The target is the protein component of ribonuclease P from an unclassified Nitrospira.

Target sequence: MRSHRDIQAVKDHGRRISTALFNLLACKMDHIPSRVGIIVGRRFGNAVRRNRAKRVFRDLVRDSHSGLVSGSGILVFPKRDVLSSSRTDLLQAWKAALARMSLLRPD

Starting nanobody, numbered sequentially along the chain: QVQLVESGGGLVQPGGRLRLSCAASGFTFSGHFMQWYRQSPGTERELVAAITPSGKTTDYGDSVKGRFTISRDNAKTTVYLEMNSLKPEDTATYYCSAVVKYKMYWGRGTQVTVSS

Predicted starting complex, target first:
């Protein structure tokens, strides 16, 4: 997700959950396939740490892509603890958050 | 197949304590995020607590923070919910849940009733 307008729409109208590892916003946006934006602000840390957080979440998004519903705009806001968490913990927390928000395809 | 079996529910007075257990099988328990949900009649299920595979990170619903503690024992493939300072508002069926291969699985639930 790269459009400023799309990002602002999700921020303004999205459903949200907060977890210990990230905040997640999602709203219906007619994207096919669904699009995920990873937002890491300056309060997260320096550029090296911010870029690492983005890389970590790009890997999680790539792993989960085939399981996502269509038509959603999704924003994730990583918290600093993601840099000290194992990939298994992060991936599982990510999948659980997607399930909780009904963003995973039904069987 | 994935099985989740809750136990430890019951009737307790306000201010009381209960410990719920969820025995899990049919998947690699130590690699999976575990959750507790609850539901009262006429309402949607709500998240109570969650715990990462390693047990290092936990989350809680706002109404239970400071009173409930989630934990896990990966050797026993069991997740726990320690409930303290119970209130009538905590009365619900409590469900164990896991996401396995992008599908959300549920136990049958255990009833907790908080009443004088």
């Amino acid at each position: 997700m790269r459009s400023h307008r799309d990002i602002q729409a999700v921020k303004d109208h999205g459903r949200r959950i907060s977890t210990a590892l990230f905040n997640l916003l999602a709203c219906k946006m007619d994207h096919i396939p669904s699009r995920v934006g990873i937002i890491v602000g300056r309060r997260f840390g320096n550029a090296v740490r911010r870029n690492r957080a983005k890389r970590v979440f790009r890997d999680l998004v790539r792993d989960s892509h085939s399981g996502l519903v269509s038509g959603s705009g999704i924003l994730v806001f990583p918290k600093r603890d993601v840099l000290s968490s194992s990939r298994t913990d992060l991936l599982q927390a990510w999948k659980a958050a997607l399930a909780r928000m009904s963003l995973l395809r039904p069987d | 197949q994935v099985q989740l079996v809750e136990s430890g529910g019951g009737l307790v007075q306000p201010g009381g304590r209960l410990r719920l257990s969820c025995a899990a099988s049919g998947f690699t328990f130590s690699g999976h995020f575990m959750q507790w949900y609850r539901q009262s009649p006429g309402t949607e299920r709500e998240l109570v607590a969650a715990i990462t595979p390693s047990g290092k990170t936990t989350d809680y619903g706002d109404s239970v923070k400071g009173r409930f503690t989630i934990s896990r024992d990966n050797a026993k493939t069991t997740v726990y919910l320690e409930m303290n300072s119970l209130k009538p508002e905590d009365t619900a069926t409590y469900y164990c849940s896991a996401v396995v291969k992008y599908k959300m699985y549920w136990g049958r639930g255990t009833q907790v009733t908080v009443s004088s």

None of these binders has been made or tested, and both the structures and the effects on binding are predictions.

Where the binder's D to M replacement at position 59 is made, predicted affinity falls sharply. In the starting design, our reference, this CDR2 aspartate lies against the target's T19 and A20 and hydrogen-bonds to the A20 backbone. The mutant has no reliable docking arrangement. Methionine is longer and a poor hydrogen-bond partner, so it probably cannot reproduce that short polar contact.

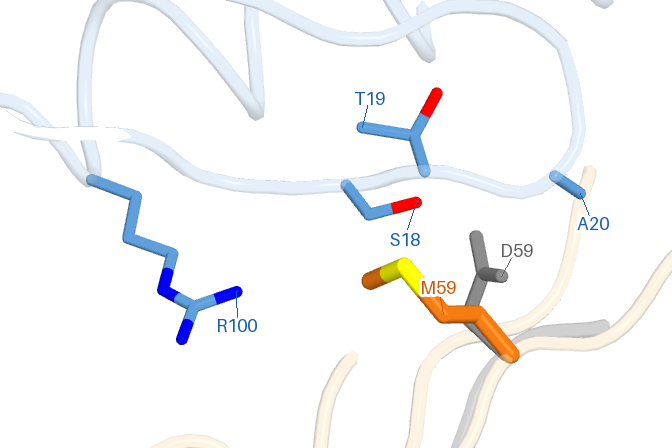
D to M at position 59 near target S18, T19, A20 and R100, with the old side chain gray, the new one orange and target residues blue. Throughout, dashed lines are the polar contacts of just the one model drawn; a bond that most other predictions lack is treated as absent in the text.

The call for P to L at position 53 is that predicted binding is far down. The binder's CDR2 proline rests on T88, D89 and Q92 of a target helix, whereas the leucine mutant cannot be placed with confidence. Leucine keeps the nonpolar character but is bulkier and frees the backbone, and either change could upset the fit.

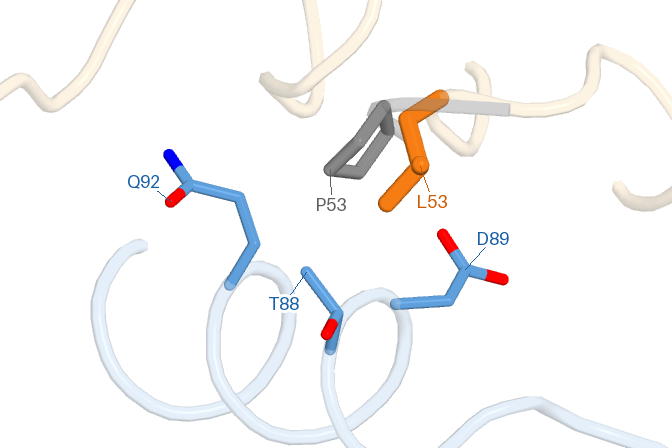
P to L at position 53, with target T88, D89 and Q92.

When G to T at position 31 is modeled, the complex is essentially unaffected. The CDR1 glycine only grazes the target's T88 and Q92, and threonine does the same. There seems to be room for a side chain but little for it to do, so the reference keeps glycine.

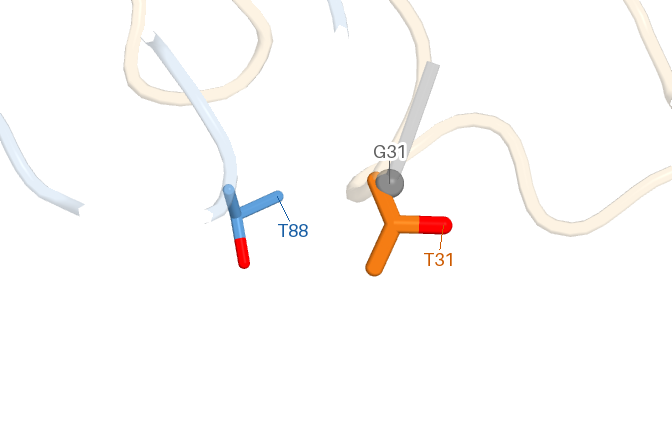
G to T at position 31, with target T88.

Owing to T to N at position 52, the predicted complex weakens greatly. The CDR2 threonine both contacts the target's D89 and hydrogen-bonds to it; with asparagine, no dependable binding mode emerges. An amide can donate hydrogen bonds too, so that ability is evidently not enough. The compact, beta-branched shape of threonine may matter more.

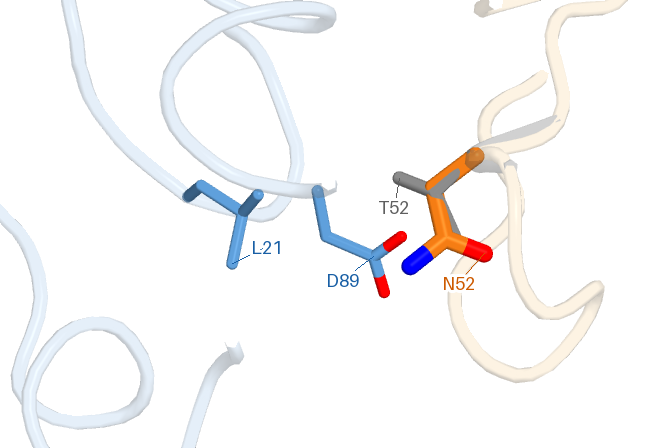
T to N at position 52, laid onto the reference pose, with target L21 and D89.

After P to S at position 53, the computed affinity for the target is much lower. The proline's seat on the target's T88, D89 and Q92 gives way to an uncertain placement. Since small, polar serine fares as poorly as leucine, bulk alone cannot be the explanation. The ring itself is the likelier requirement.

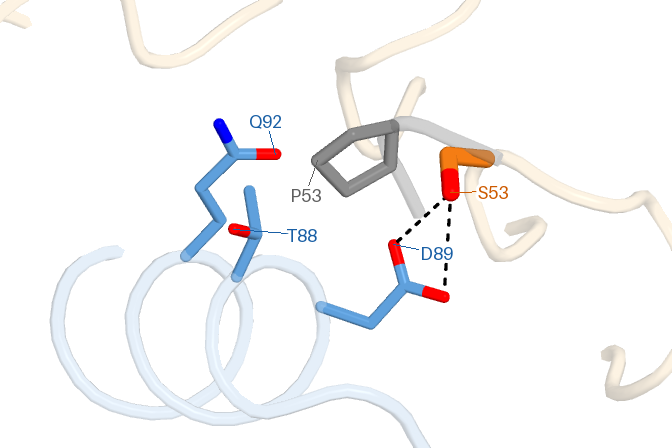
P to S at position 53, with target T88, D89 and Q92.

Where Q to L at position 35 is introduced, the binder's expected affinity drops steeply. This glutamine, at the end of CDR1, only brushes the target's A96, yet the mutant has no convincing pose. The contacts do not explain so large an effect. Glutamine may support the nanobody's own structure, but that is conjecture.

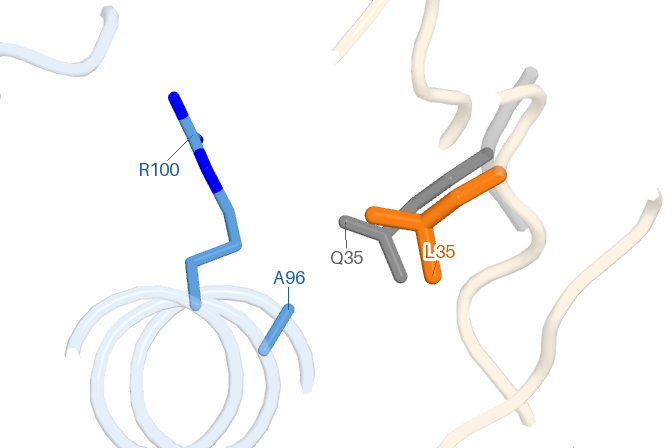
Q to L at position 35, with target A96 and R100.

For P to K at position 53, the prediction is that binding is heavily reduced. Lysine might in principle pair with the target's D89, which the proline touches along with T88 and Q92, but the model finds no settled complex. Nonpolar, polar and charged replacements have now all lost ground, which suggests that proline's shape and backbone restraint are what present CDR2 to the helix.

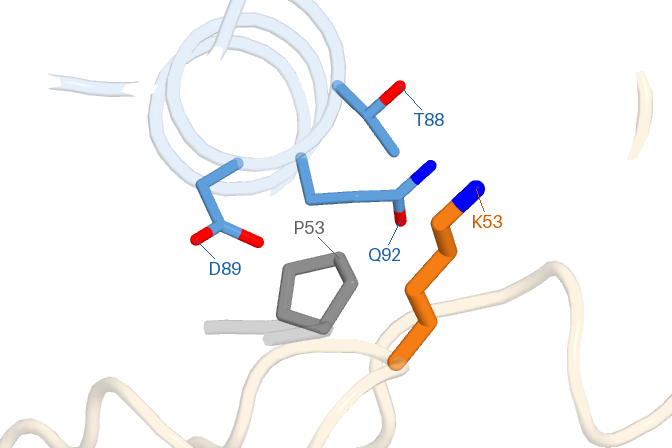
P to K at position 53, with target T88, D89 and Q92.

When S to M at position 54 is modeled, the complex is strongly destabilized. The binder's serine hydrogen-bonds to the target's D89 through both its backbone and its side chain, a common way for a turn to hold a carboxylate. The mutant's position on the target is unresolved. Methionine removes the hydroxyl and brings a long nonpolar chain toward a charge, which plausibly spoils the arrangement.

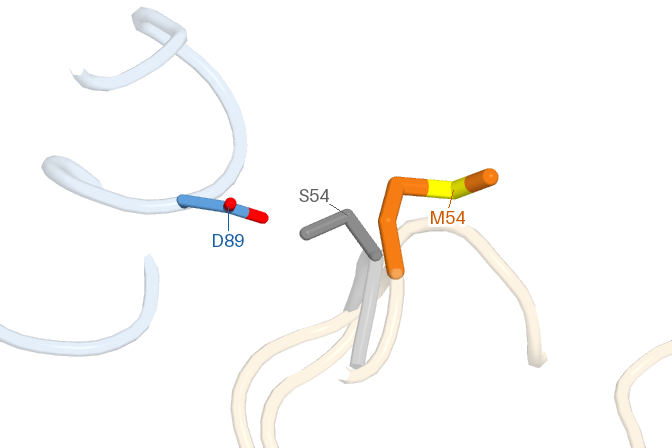
S to M at position 54, with target D89.

With D to Y at position 59, the complex is predicted to weaken severely. Aspartate's contacts with the target's T19 and A20 are exchanged for a pose too doubtful to interpret. Tyrosine can hydrogen-bond, but its hydroxyl sits at the far end of a large ring. As with methionine, I suspect the side chain is too long and lacks the carboxylate that suits the A20 backbone.

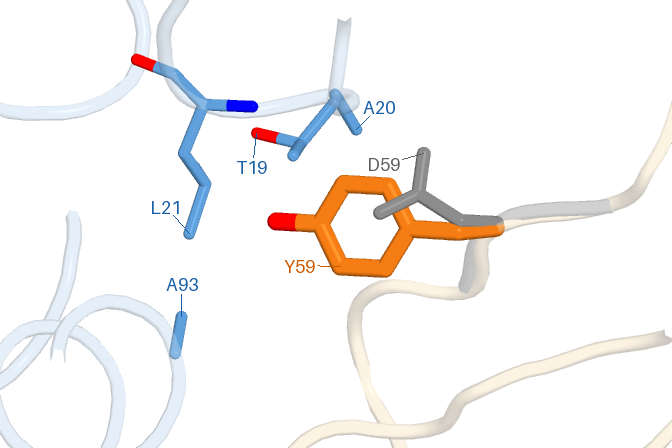
D to Y at position 59, laid onto the reference pose, with target T19, A20, L21 and A93.

After S to H at position 54, modeled affinity is far lower. Serine's hold on the target's D89 is lost to a complex with no trustworthy geometry. Histidine is a potential donor, unlike methionine, yet does not rescue the site. The inference is that the donor must be small and close to the backbone. The starting design is still the reference.

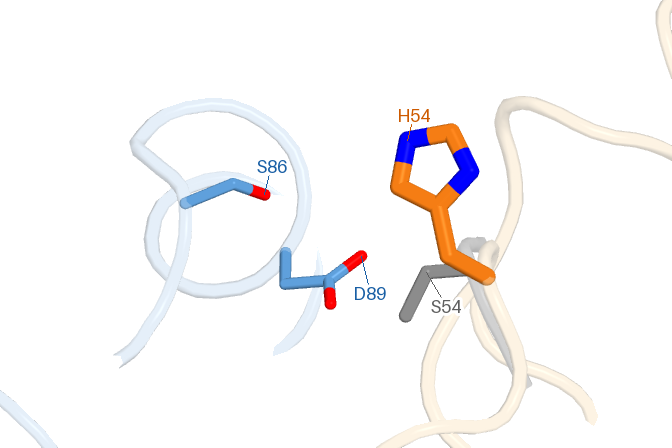
S to H at position 54, with target S86 and D89.

Where T to V at position 52 is made, the binder's predicted affinity climbs. Valine stays against the target's D89 but gives up threonine's hydrogen bond to it. The two residues have nearly the same shape, with a methyl in place of the hydroxyl. Taken with the asparagine result, this suggests a site that rewards a snug, branched side chain, with the binder's S54 left to satisfy the carboxylate. This mutant becomes the reference.

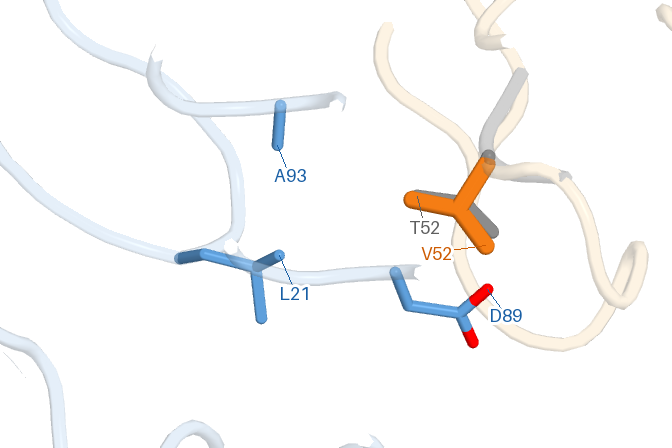
T to V at position 52, with target L21, D89 and A93.

The call for F to A at position 33 is that computed binding is up. The CDR1 phenylalanine lies across the target's Q92, A93 and A96. Alanine keeps the backbone hydrogen bond and the contact with Q92 but no longer reaches the other two. In CDR3, the binder's V99 moves from the target's A96 to K95, and its Y102 gains a hydrogen bond to the target's S64 backbone. Perhaps the ring holds the binder slightly off the helix, and removing it lets CDR3 settle. The reference now carries both V52 and A33.

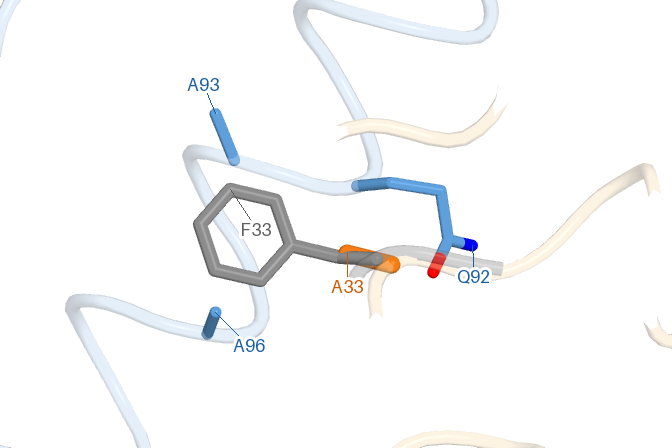
F to A at position 33, with target Q92, A93 and A96.

When T to S at position 58 is modeled, the stability of the complex hardly changes. Either residue makes only glancing contact with the target's A20. Although it sits beside the sensitive D59 in the binder's CDR2, this side chain seems to contribute little, and the replacement is not kept.

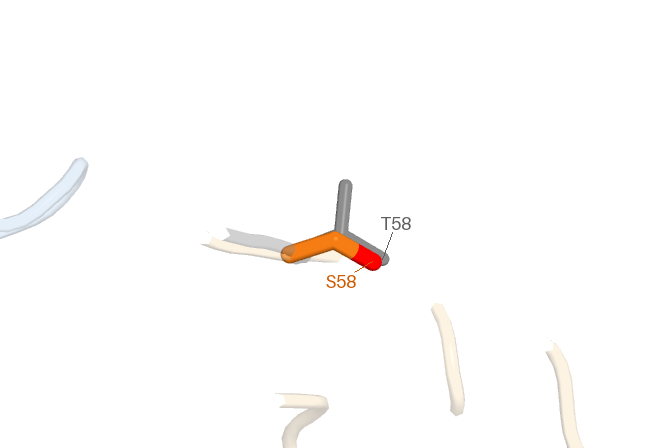
T to S at position 58, with no target residue near enough to draw.

Owing to V to N at position 52, the modeled complex becomes much weaker. Valine rests on the target's D89, while asparagine again leaves the binder without a credible pose. Seeing this in both backgrounds strengthens the case that the position needs the beta-branched shape shared by threonine and valine.

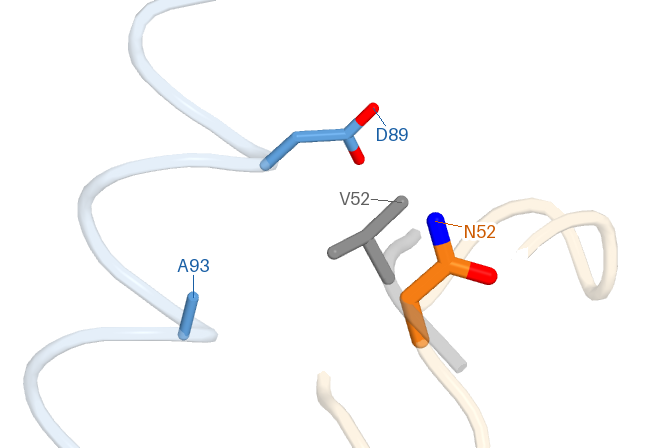
V to N at position 52, with target D89 and A93.

After S to P at position 54, the expected affinity is greatly diminished. Proline has neither a hydroxyl nor a backbone NH, so it cannot donate to the target's D89 as serine does, and the docking becomes unreliable. It may also distort the turn next to the binder's P53. What methionine, histidine and proline share is the absence of serine's short hydroxyl side chain.

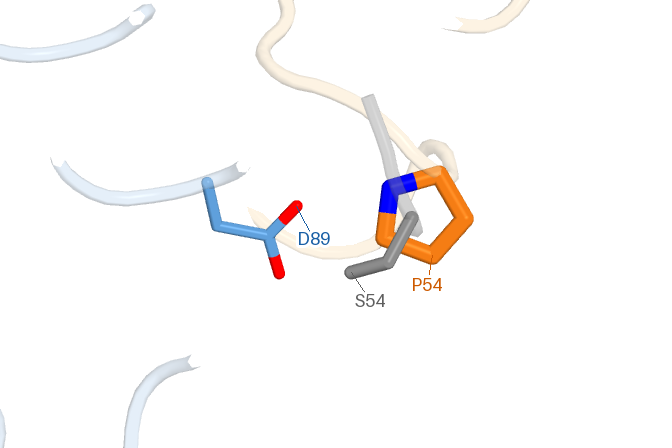
S to P at position 54, with target D89.

Where T to N at position 57 is made, predicted affinity is more or less preserved. Asparagine leans on the target's L21 just as the CDR2 threonine does. The binder's D59 loses its packing against the target's A20 at no evident cost, which hints that its hydrogen bond matters more. The reference retains threonine.

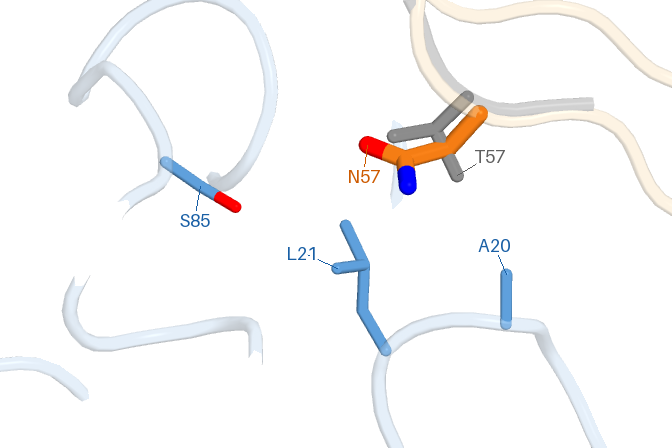
T to N at position 57, with target A20, L21 and S85.

For G to Q at position 31, the forecast is that binding is flat. Glutamine, like glycine and threonine, merely skims the target's T88 and Q92. A salt bridge between the binder's K103 and the target's D107, present in the reference, disappears without a noticeable penalty, so it is probably peripheral. Glycine stays.

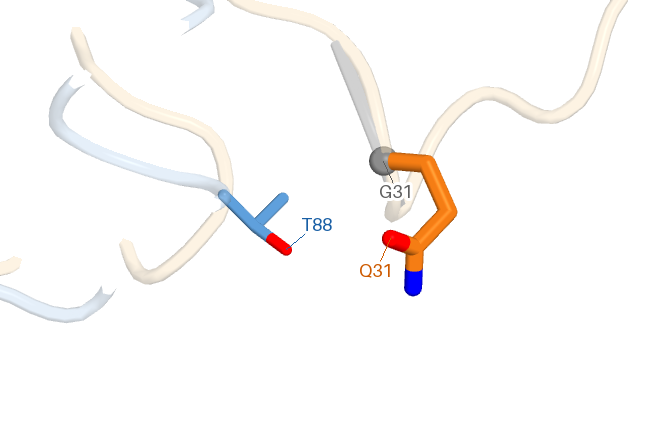
G to Q at position 31, with target T88.

When D to Y at position 59 is modeled in the current reference, the complex is markedly destabilized. This time there is a pose to read. Tyrosine lies along the target's S18, T19 and A20 and hydrogen-bonds to the S18 backbone instead of that of A20. Across the interface, the binder's V99 leaves the target's K95, and its Y102 loses the bond to the S64 backbone. The larger residue may shift the whole binder, so that its new local contacts do not repay what is given up.

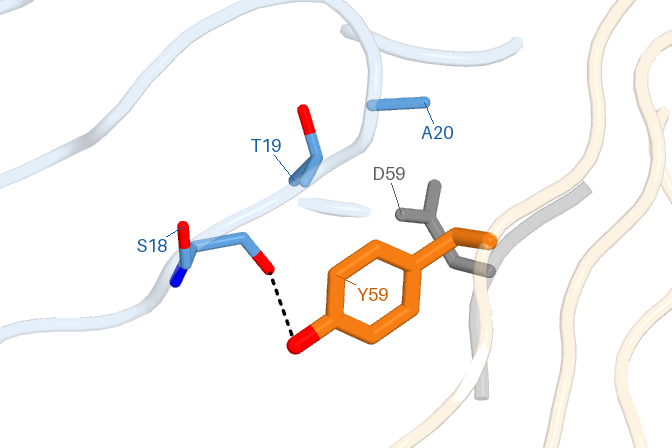
D to Y at position 59, with target S18, T19 and A20.

With Y to R at position 102, the predicted complex stays about as strong as before. The CDR3 tyrosine hydrogen-bonds to the target's D63 side chain and the D63 and S64 backbone, and lies against S64 and K95. Arginine instead contacts G67 and D107 and bonds to the R105 backbone. The binder's V99 trades the target's K95 for A99, its K101 gains a backbone hydrogen bond to K95, and its K103 loses the salt bridge to D107. CDR3 apparently has another, roughly equivalent way to sit, and the replacement is not adopted.

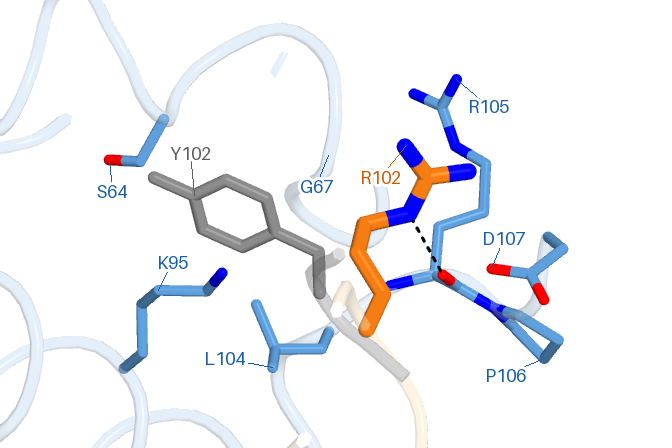
Y to R at position 102, with target S64, G67, K95, L104, R105, P106 and D107.

The best design overall carries T to V at position 52 and F to A at position 33. It is predicted to bind far better than the starting nanobody, and its interface is modeled with confidence.

Final sequence: QVQLVESGGGLVQPGGRLRLSCAASGFTFSGHAMQWYRQSPGTERELVAAIVPSGKTTDYGDSVKGRFTISRDNAKTTVYLEMNSLKPEDTATYYCSAVVKYKMYWGRGTQVTVSS

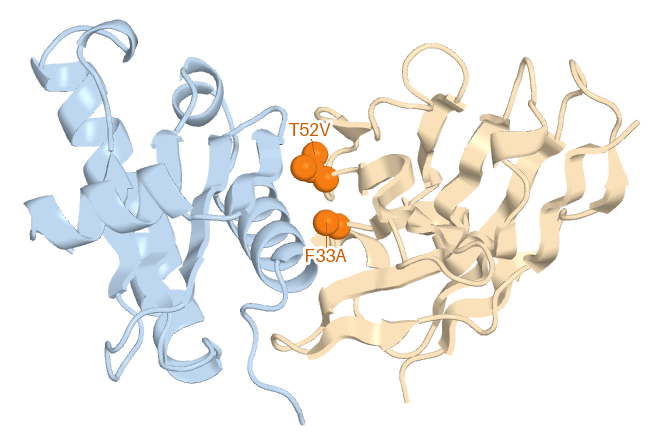
The final complex, with the target pale blue, the binder pale orange and the side chains that differ from the start as orange spheres.

The predictions favor a binder that fits compactly against the target helix running from T88 to R100, with CDR2 centered on D89. That calls for a small beta-branched residue at binder position 52, preferably valine, then proline at 53 and serine at 54 to hydrogen-bond the carboxylate. At 59 they favor aspartate, bonded to the target's A20 backbone. At 33, alanine is preferred to phenylalanine and keeps the backbone bond to the target's Q92. Glutamine is best retained at 35, though its contacts do not say why.

Farther along, the binder's L47 meets the target's R100, its V99 meets K95 and its M104 meets A99, though none of these is varied here. Position 102 accepts tyrosine or arginine, each finding its own polar partners, and positions 31, 57 and 58 tolerate the replacements tried without benefit. The changes to avoid are asparagine at 52, leucine at 35, loss of the proline at 53 or the serine at 54, and long or aromatic side chains at 59. On this surface, close fit appears to count for more than added bulk or extra contacts.